# Substitutions in a nanobody against gacR

The target was Rho GTPase-activating protein gacR from Dictyostelium discoideum, and the sequence used may represent a single domain. The nanobody's site was a mostly helical surface, with hydrophobic side chains set among charged and polar ones.

Target sequence: MALSTITEREKSDIPMIIDKSIQFLLLEENITQEGIFRVSPNQKQLTDLKNNVNAGYITTLDGIDDAHLISSFVKAFLREMPIPLFTFDLYHSLVDCVINEEKYDCDKIKISNAIVLVLQKLPKPNFLLAKSLISLLWKISTKSSQNKMTTSNLAVTVAPNVLYPKLLDIRSLTNANATIEFIISNFNNIF

Starting nanobody (VHH): EVQLVESGGGVVQPGGSLRLSCAASGFTFRKYWMSWVRQAPGKGPEWVSYIDSSGSETFYADSVKGRFTISRDNSKNTLYLQMNSLRPEDTALYYCATDYYSSGWKKSSSQGTLVTVSS

Predicted complex (target, then binder):
């Protein structure tokens, strides 16, 4: 189901279940969890959670305190959207900002400003969800001494779910990882 | 309801100092990161600083590093910004924000606190 369809139906800026998932993960005990976003949860629990959310049986996360389950649910939600979070239309524009850094004199501020202009083209629900997600990932990366999750590690596990072209090629994953890593590292300049 | 009320702004000469305060209520302050954001006349919002929930980690925009210090007192539900060596480009409306709202930082219900740096 398209992101805009969910937000229209709920009369919300971001799908409520994902907003609540991110709020849960922002708590100190969760952002300091070792391997957050990388460690796999109990697969039956993840499948059950996905099914119950899709069926409408779960509208809150009350009683769920497993950060690895919730972070995996967020990735699964993003991966299963019919159009990726950053959309197919903006894939090349975003990637080119980071991959062609010499166009911007390898200046992170200039690159960040170029990304800002591209992100202004996102549908509003996509932009707000991206801001919320990247904010969380940046905060997790600031705790990497405890949780072992650097911006690079987070990009590797998250980028495949949010940034990919309609037709994959051999470099699509590497380019997406580099782009998402940059966006996480420069969250404060971009959002 | 979350409420954030800023104070401590004023007019100061270049090189001067000010200390901003943000009184928070309506949420469990000690659990959430806090932030200072500023908006200069005719410009969009600019992030200034973050502080984690305990106050153990602080983060600054490059334009203010070494001059500004963010801090918090979780027993008083209060956030602070110590601003030293102020410059005319620091002139802005300053407001605090909390990450209690994951989809977007909620601005205070007030208009923030105005800092004017001029000779």
């Amino acid at each position: 189901m398209a992101l805009s369809t969910i937000t229209e139906r709920e009369k919300s800026d971001i799908p409520m279940i994902i907003d609540k998932s991110i709020q849960f993960l922002l708590l100190e005990e969760n952002i300091t969890q070792e391997g957050i976003f990388r460690v796999s949860p109990n697969q039956k629990q993840l499948t059950d959670l996905k099914n119950n959310v899709n069926a409408g049986y779960i509208t809150t996360l009350d009683g769920i305190d497993d950060a690895h389950l919730i972070s995996s649910f967020v990735k699964a939600f993003l991966r299963e959207m019919p159009i990726p979070l950053f959309t197919f239309d903006l894939y090349h524009s975003l990637v080119d900002c980071v991959i062609n850094e010499e166009k911007y004199d390898c200046d992170k501020i200039k690159i960040s400003n170029a990304i800002v202009l591209v992100l202004q083209k996102l549908p509003k629900p996509n932009f707000l969800l991206a801001k919320s997600l990247i904010s969380l990932l940046w905060k997790i990366s600031t705790k990497s001494s405890q949780n072992k999750m650097t911006t690079s590690n987070l990009a590797v596990t998250v980028a495949p779910n949010v940034l990919y072209p309609k037709l994959l090629d051999i470099r699509s994953l590497t380019n997406a990882n580099a782009t998402i890593e940059f966006i996480i590292s420069n969250f404060n300049n971009i959002f | 309801e979350v409420q954030l009320v800023e104070s401590g702004g004023g007019v100061v000469q270049p090189g001067g100092s000010l200390r901003l305060s943000c009184a928070a209520s309506g949420f469990t302050f000690r659990k959430y990161w806090m932030s200072w954001v500023r908006q200069a006349p005719g410009k969009g919002p600019e992030w200034v600083s973050y502080i984690d929930s305990s106050g153990s980690e602080t983060f600054y925009a490059d334009s203010v590093k070494g001059r500004f210090t963010i801090s918090r007192d979780n027993s008083k539900n209060t956030l602070y910004l110590q601003m030293n060596s102020l410059r005319p480009e620091d002139t802005a409306l300053y407001y605090c924000a909390t990450d209690y709202y994951s989809s977007g930082w909620k601005k205070s219900s007030s208009q923030g606190t105005l800092v004017t740096v001029s000779s």

Numbering is sequential along each chain and follows no antibody scheme. All structures and changes in binding came from computation, not experiment.

In the starting model, binder W33, Y50 and F59 gathered around target W138. Binder D52 and D99 formed salt bridges with target K143 and K139, respectively.

## Trial 1: Y50L

Binder Y50, at the start of CDR2, rested against target W138, F187 and N188. Replacing it with leucine sharply reduced predicted binding, so the starting design remained the running best. The variant had no reliable pose from which to read contacts. A short, branched side chain may have filled the tyrosine's space poorly.

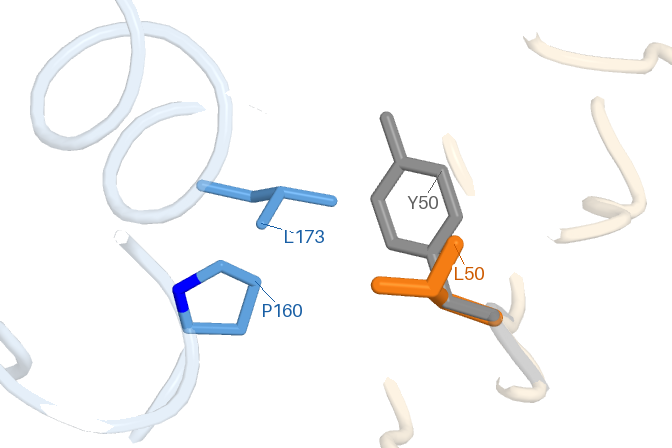
Y50L near target P160 and L173, with the old binder overlaid on the new pose (old side chain gray, new one orange, target residues blue). Dashes in these pictures mark polar contacts in a single prediction; some don't hold up in repeat predictions, and the text doesn't count them.

## Trial 2: D52Y

Tyrosine replaced binder D52, a CDR2 residue that paired with target K143 but also lay near the like charge of target E28. The variant was far inferior by the score and was dropped. The model could not place it with confidence. Losing the salt bridge and adding a bulky ring probably outweighed any relief from repulsion.

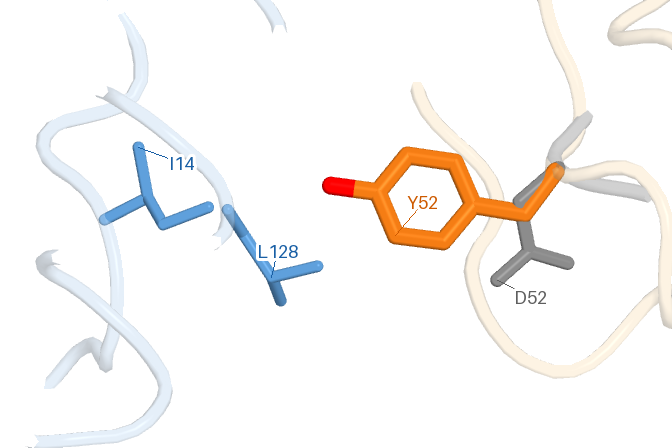
D52Y with target I14 and L128, the old binder superimposed on the new pose.

## Trial 3: Y50M

Binder Y50, whose ring met target W138, F187 and N188, was changed to methionine. Predicted binding was essentially unchanged, and tyrosine stayed.

M50 kept only the contact with W138. Elsewhere, binder D52 settled against target K143 and was no longer close to target E28, while binder W105 reached target K139. Flexible methionine may have fitted where leucine could not, with these shifts offsetting the lost contacts.

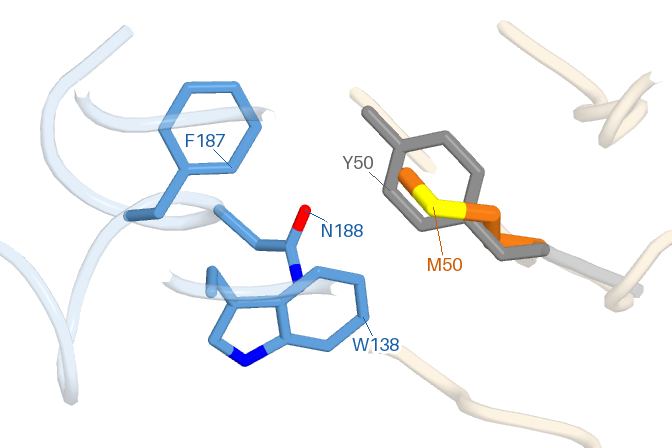
Y50M beside target W138, F187 and N188.

## Trial 4: Y50W

The same tyrosine, facing target W138, F187 and N188, became tryptophan. This design was superior by the score and became the running best.

W50 lay against target W138 and K139 and hydrogen-bonded to N188. The F187 contact disappeared, and binder S102 lost both its contact with target I22 and its backbone hydrogen bond to target S132. The indole probably suited this spot by combining a broader face than the other side chains tried with an NH able to donate a hydrogen bond.

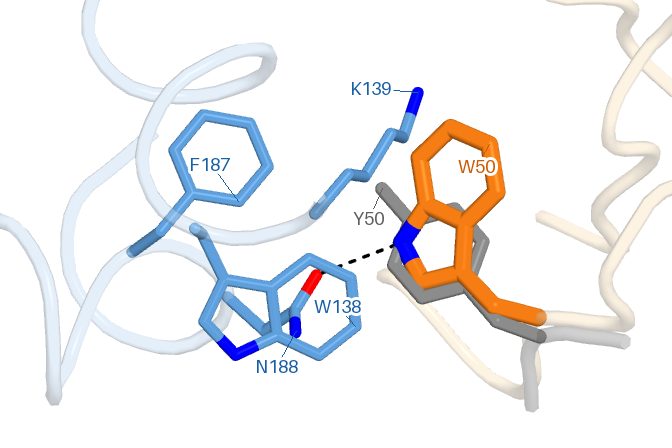
Y50W among target W138, K139, F187 and N188.

## Trial 5: E57W

Binder E57 in CDR2 only grazed target T142 and K143. With tryptophan there, predicted binding was greatly reduced, and the Y50W design stood. No dependable pose emerged. The light original contacts did not explain so large a loss, though the acid may have complemented the nearby lysine, or the indole may have lacked room.

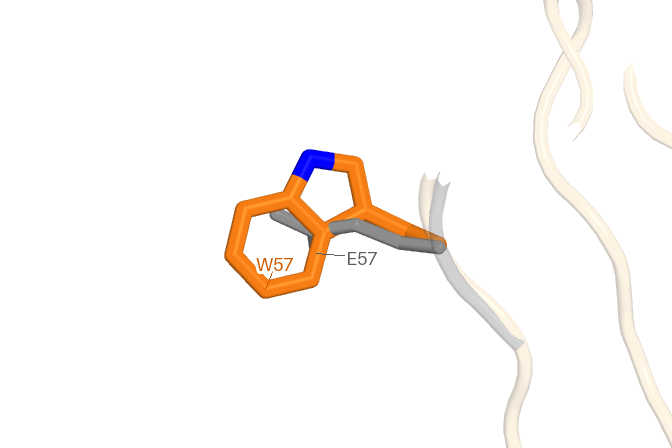
E57W with the old binder overlaid on the new pose and no target residue near enough to draw.

## Trial 6: S53K

Lysine replaced binder S53, which made only slight contact with target E28 in the running best. The result was far inferior by the score, so serine was retained. The complex could not be modelled confidently. Although a positive charge could in principle pair with E28, this part of CDR2 may have needed a small residue.

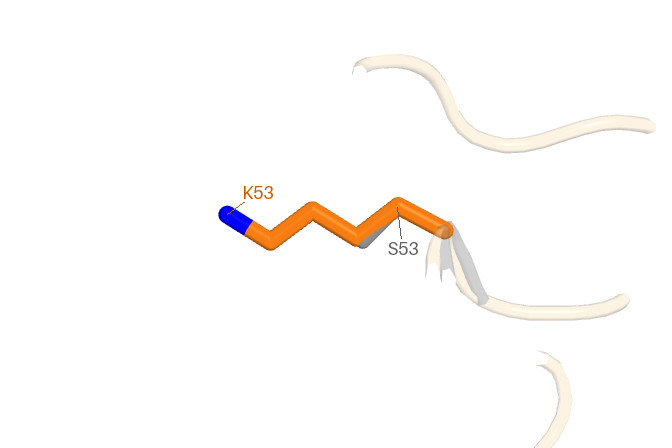
S53K with the old binder superimposed on the new pose, without any target residue in drawing range.

## Trial 7: S54R

The neighboring binder residue, S54, had no consistent target contact and was changed to arginine. Predicted binding stayed about level, and the substitution was not kept.

R54 merely brushed target E28. In CDR3, binder S102 gained contacts with target I22 and Q23, and binder S103 with target S132. The arginine apparently did not engage the acid closely enough to help.

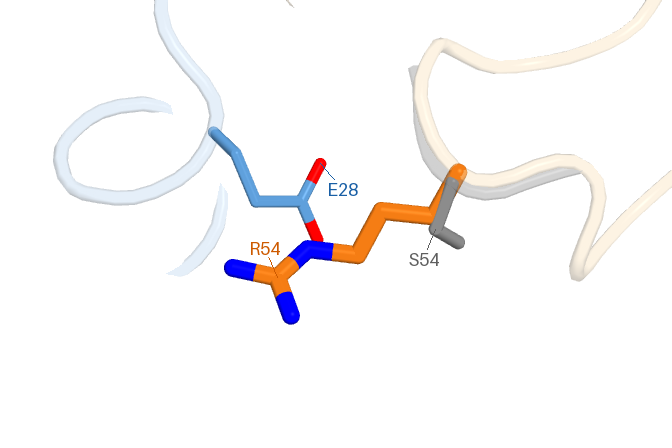
S54R and target E28.

## Trial 8: S54K

Binder S54, still without a steady partner, was next replaced by lysine. Predicted binding improved, making Y50W/S54K the running best.

K54 lay against target E28 and formed a salt bridge with it, and binder S102 regained its backbone hydrogen bond to target S132. Since arginine carried the same charge without the benefit, the geometry of the ion pair likely mattered.

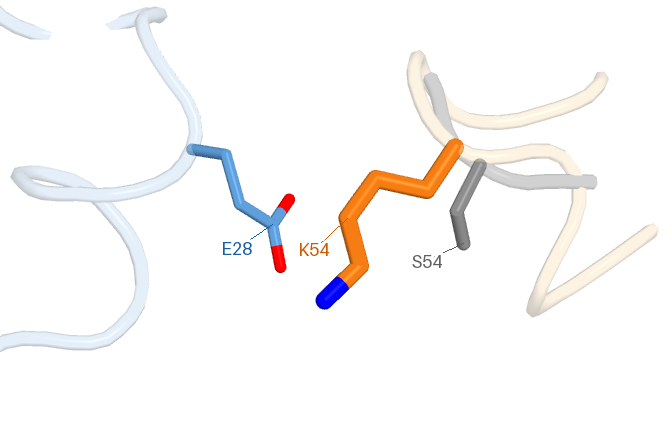
S54K and target E28.

## Trial 9: W33D

Binder W33 in CDR1 covered target I31, W138 and K139. Aspartate in its place left the design far inferior by the score, and tryptophan stayed. There was no trustworthy pose. The substitution probably removed a central hydrophobic surface and introduced a charge that was costly to bury, even near a lysine.

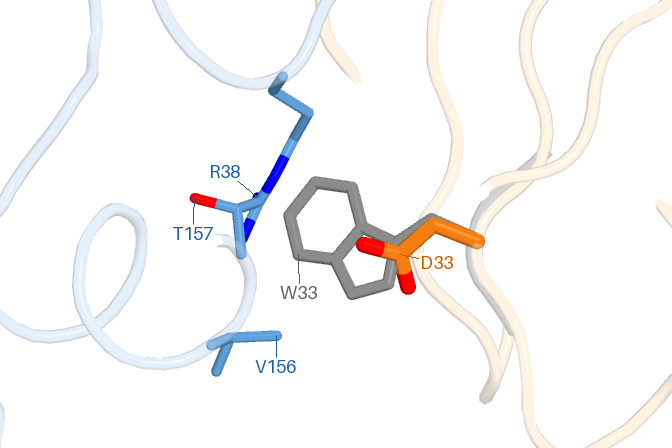
W33D with target R38, V156 and T157, the old binder overlaid on the new pose.

## Trial 10: S103V

Valine replaced binder S103, a CDR3 residue that lightly touched target S132. The variant roughly tied with the running best by the score and was set aside.

V103 contacted target D13, I14 and L128. Binder G104 gained a backbone hydrogen bond to target D19, while binder S102 lost its own to target S132. The loop seemed to trade one set of interactions for another of similar value.

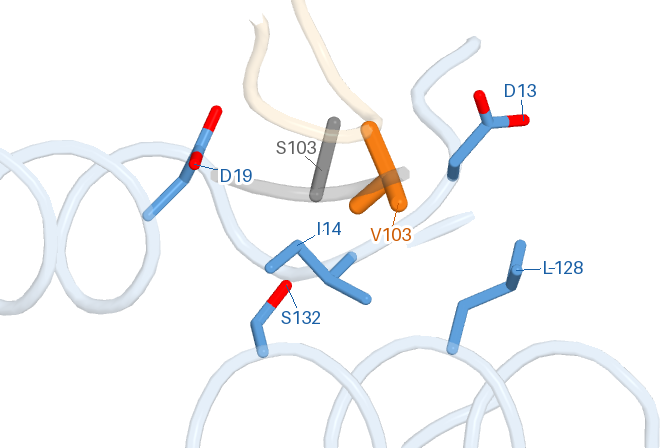
S103V with target D13, I14, D19, L128 and S132.

## Trial 11: F59K

Binder F59, on the strand following the CDR2 loop, sat against target W138 and T142. Changing it to lysine reduced predicted binding severely, so phenylalanine remained. The variant's placement was uncertain. Lysine probably could not replace the ring's flat nonpolar face, and its charge may have been unwelcome near target K139 and K143.

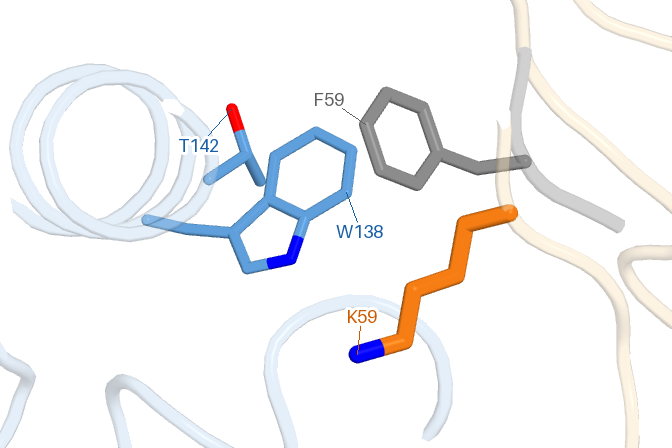
F59K beside target W138 and T142.

## Trial 12: S103Y

Binder S103, with its glancing contact to target S132, was changed to tyrosine. This left predicted binding about the same, and Y50W/S54K remained the running best.

Y103 touched target L26, K131, S132 and S135 and hydrogen-bonded to K139. Binder S102 also met target D19, and binder W105 made a backbone hydrogen bond to target D13. The contacts alone did not explain why these additions brought no gain.

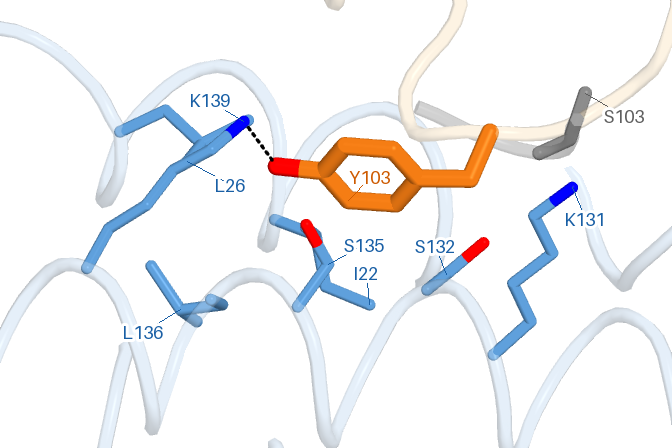
S103Y with target residues including L26, K131, S132, S135 and K139.

## Trial 13: W105E

Binder W105 in CDR3 had no persistent contact with the target and was replaced by glutamate. The design was superior by the score, and W105E joined the running best.

E105 had no steady partner either, and the only new interaction was a backbone hydrogen bond from binder D99 to target Q23. The benefit may therefore have been indirect, perhaps through a change in the loop's preferred shape.

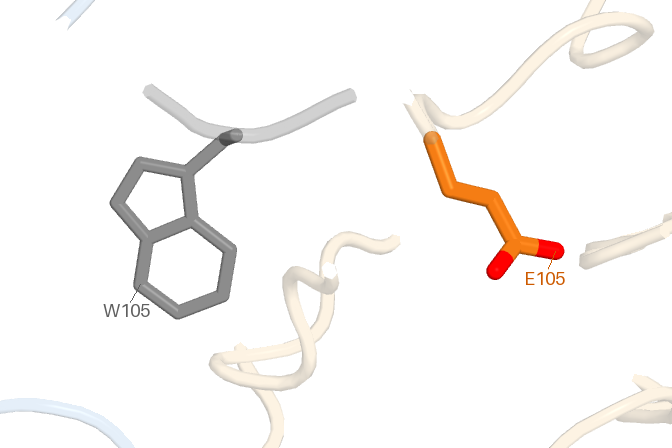
W105E with the old binder overlaid on the new pose and no target residue close enough to show.

## Trial 14: S103Y on Y50W/S54K/W105E

In this background, binder S103 just brushed target D19, and it was again replaced by tyrosine. Predicted binding was effectively unchanged, so serine stayed.

Y103 now contacted target I14, D19, L128, L129 and S132, with hydrogen bonds to all but I14, mostly involving backbone atoms. Binder E105 gained a salt bridge with target K20. However, binder K106 approached the like charge of target K124, and binder D99 lost its bond to target Q23. The gains and losses may have cancelled.

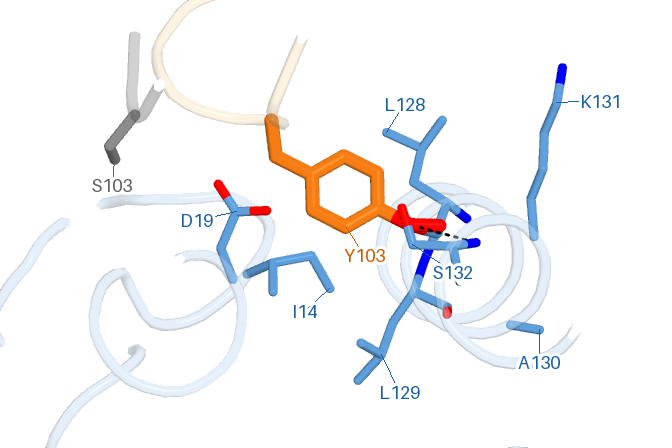
S103Y with target residues including I14, D19, L128, L129 and S132.

## The final design: Y50W/S54K/W105E

The overall best carried Y50W/S54K/W105E and was far superior to the start by the score. Its interface was predicted with moderate confidence.

Final sequence: EVQLVESGGGVVQPGGSLRLSCAASGFTFRKYWMSWVRQAPGKGPEWVSWIDSKGSETFYADSVKGRFTISRDNSKNTLYLQMNSLRPEDTALYYCATDYYSSGEKKSSSQGTLVTVSS

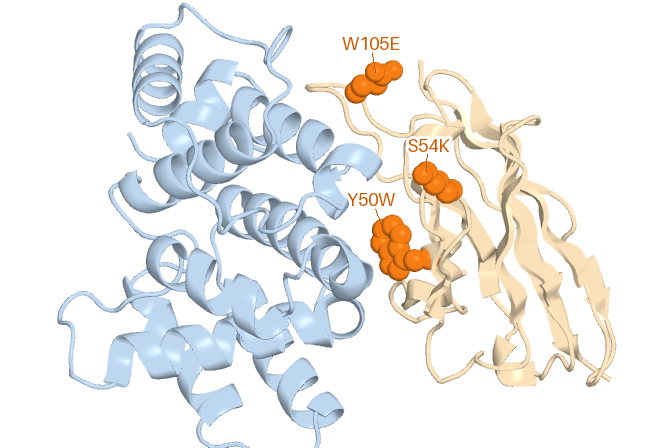
The final complex, with the target pale blue, the binder pale orange and the side chains of Y50W/S54K/W105E as orange spheres.

## What this target wants from a binder

The predictions favored an aromatic cluster around target W138, supplied by binder W33, W50 and F59. At position 50, tryptophan did best and also hydrogen-bonded to target N188, while methionine matched tyrosine.

Around that core, they favored complementary charges: binder D52 with target K143, and binder K54 with target E28, where arginine was no equivalent. Binder D99 paired with target K139, though it was never varied. In CDR3, glutamate was preferred to tryptophan at position 105, and extra contacts from position 103 brought no predicted gain.

The substitutions to avoid, on these predictions, were those that put a charge in place of the rings at binder positions 33 and 59, leucine at 50, or a larger side chain at 52, 53 or 57.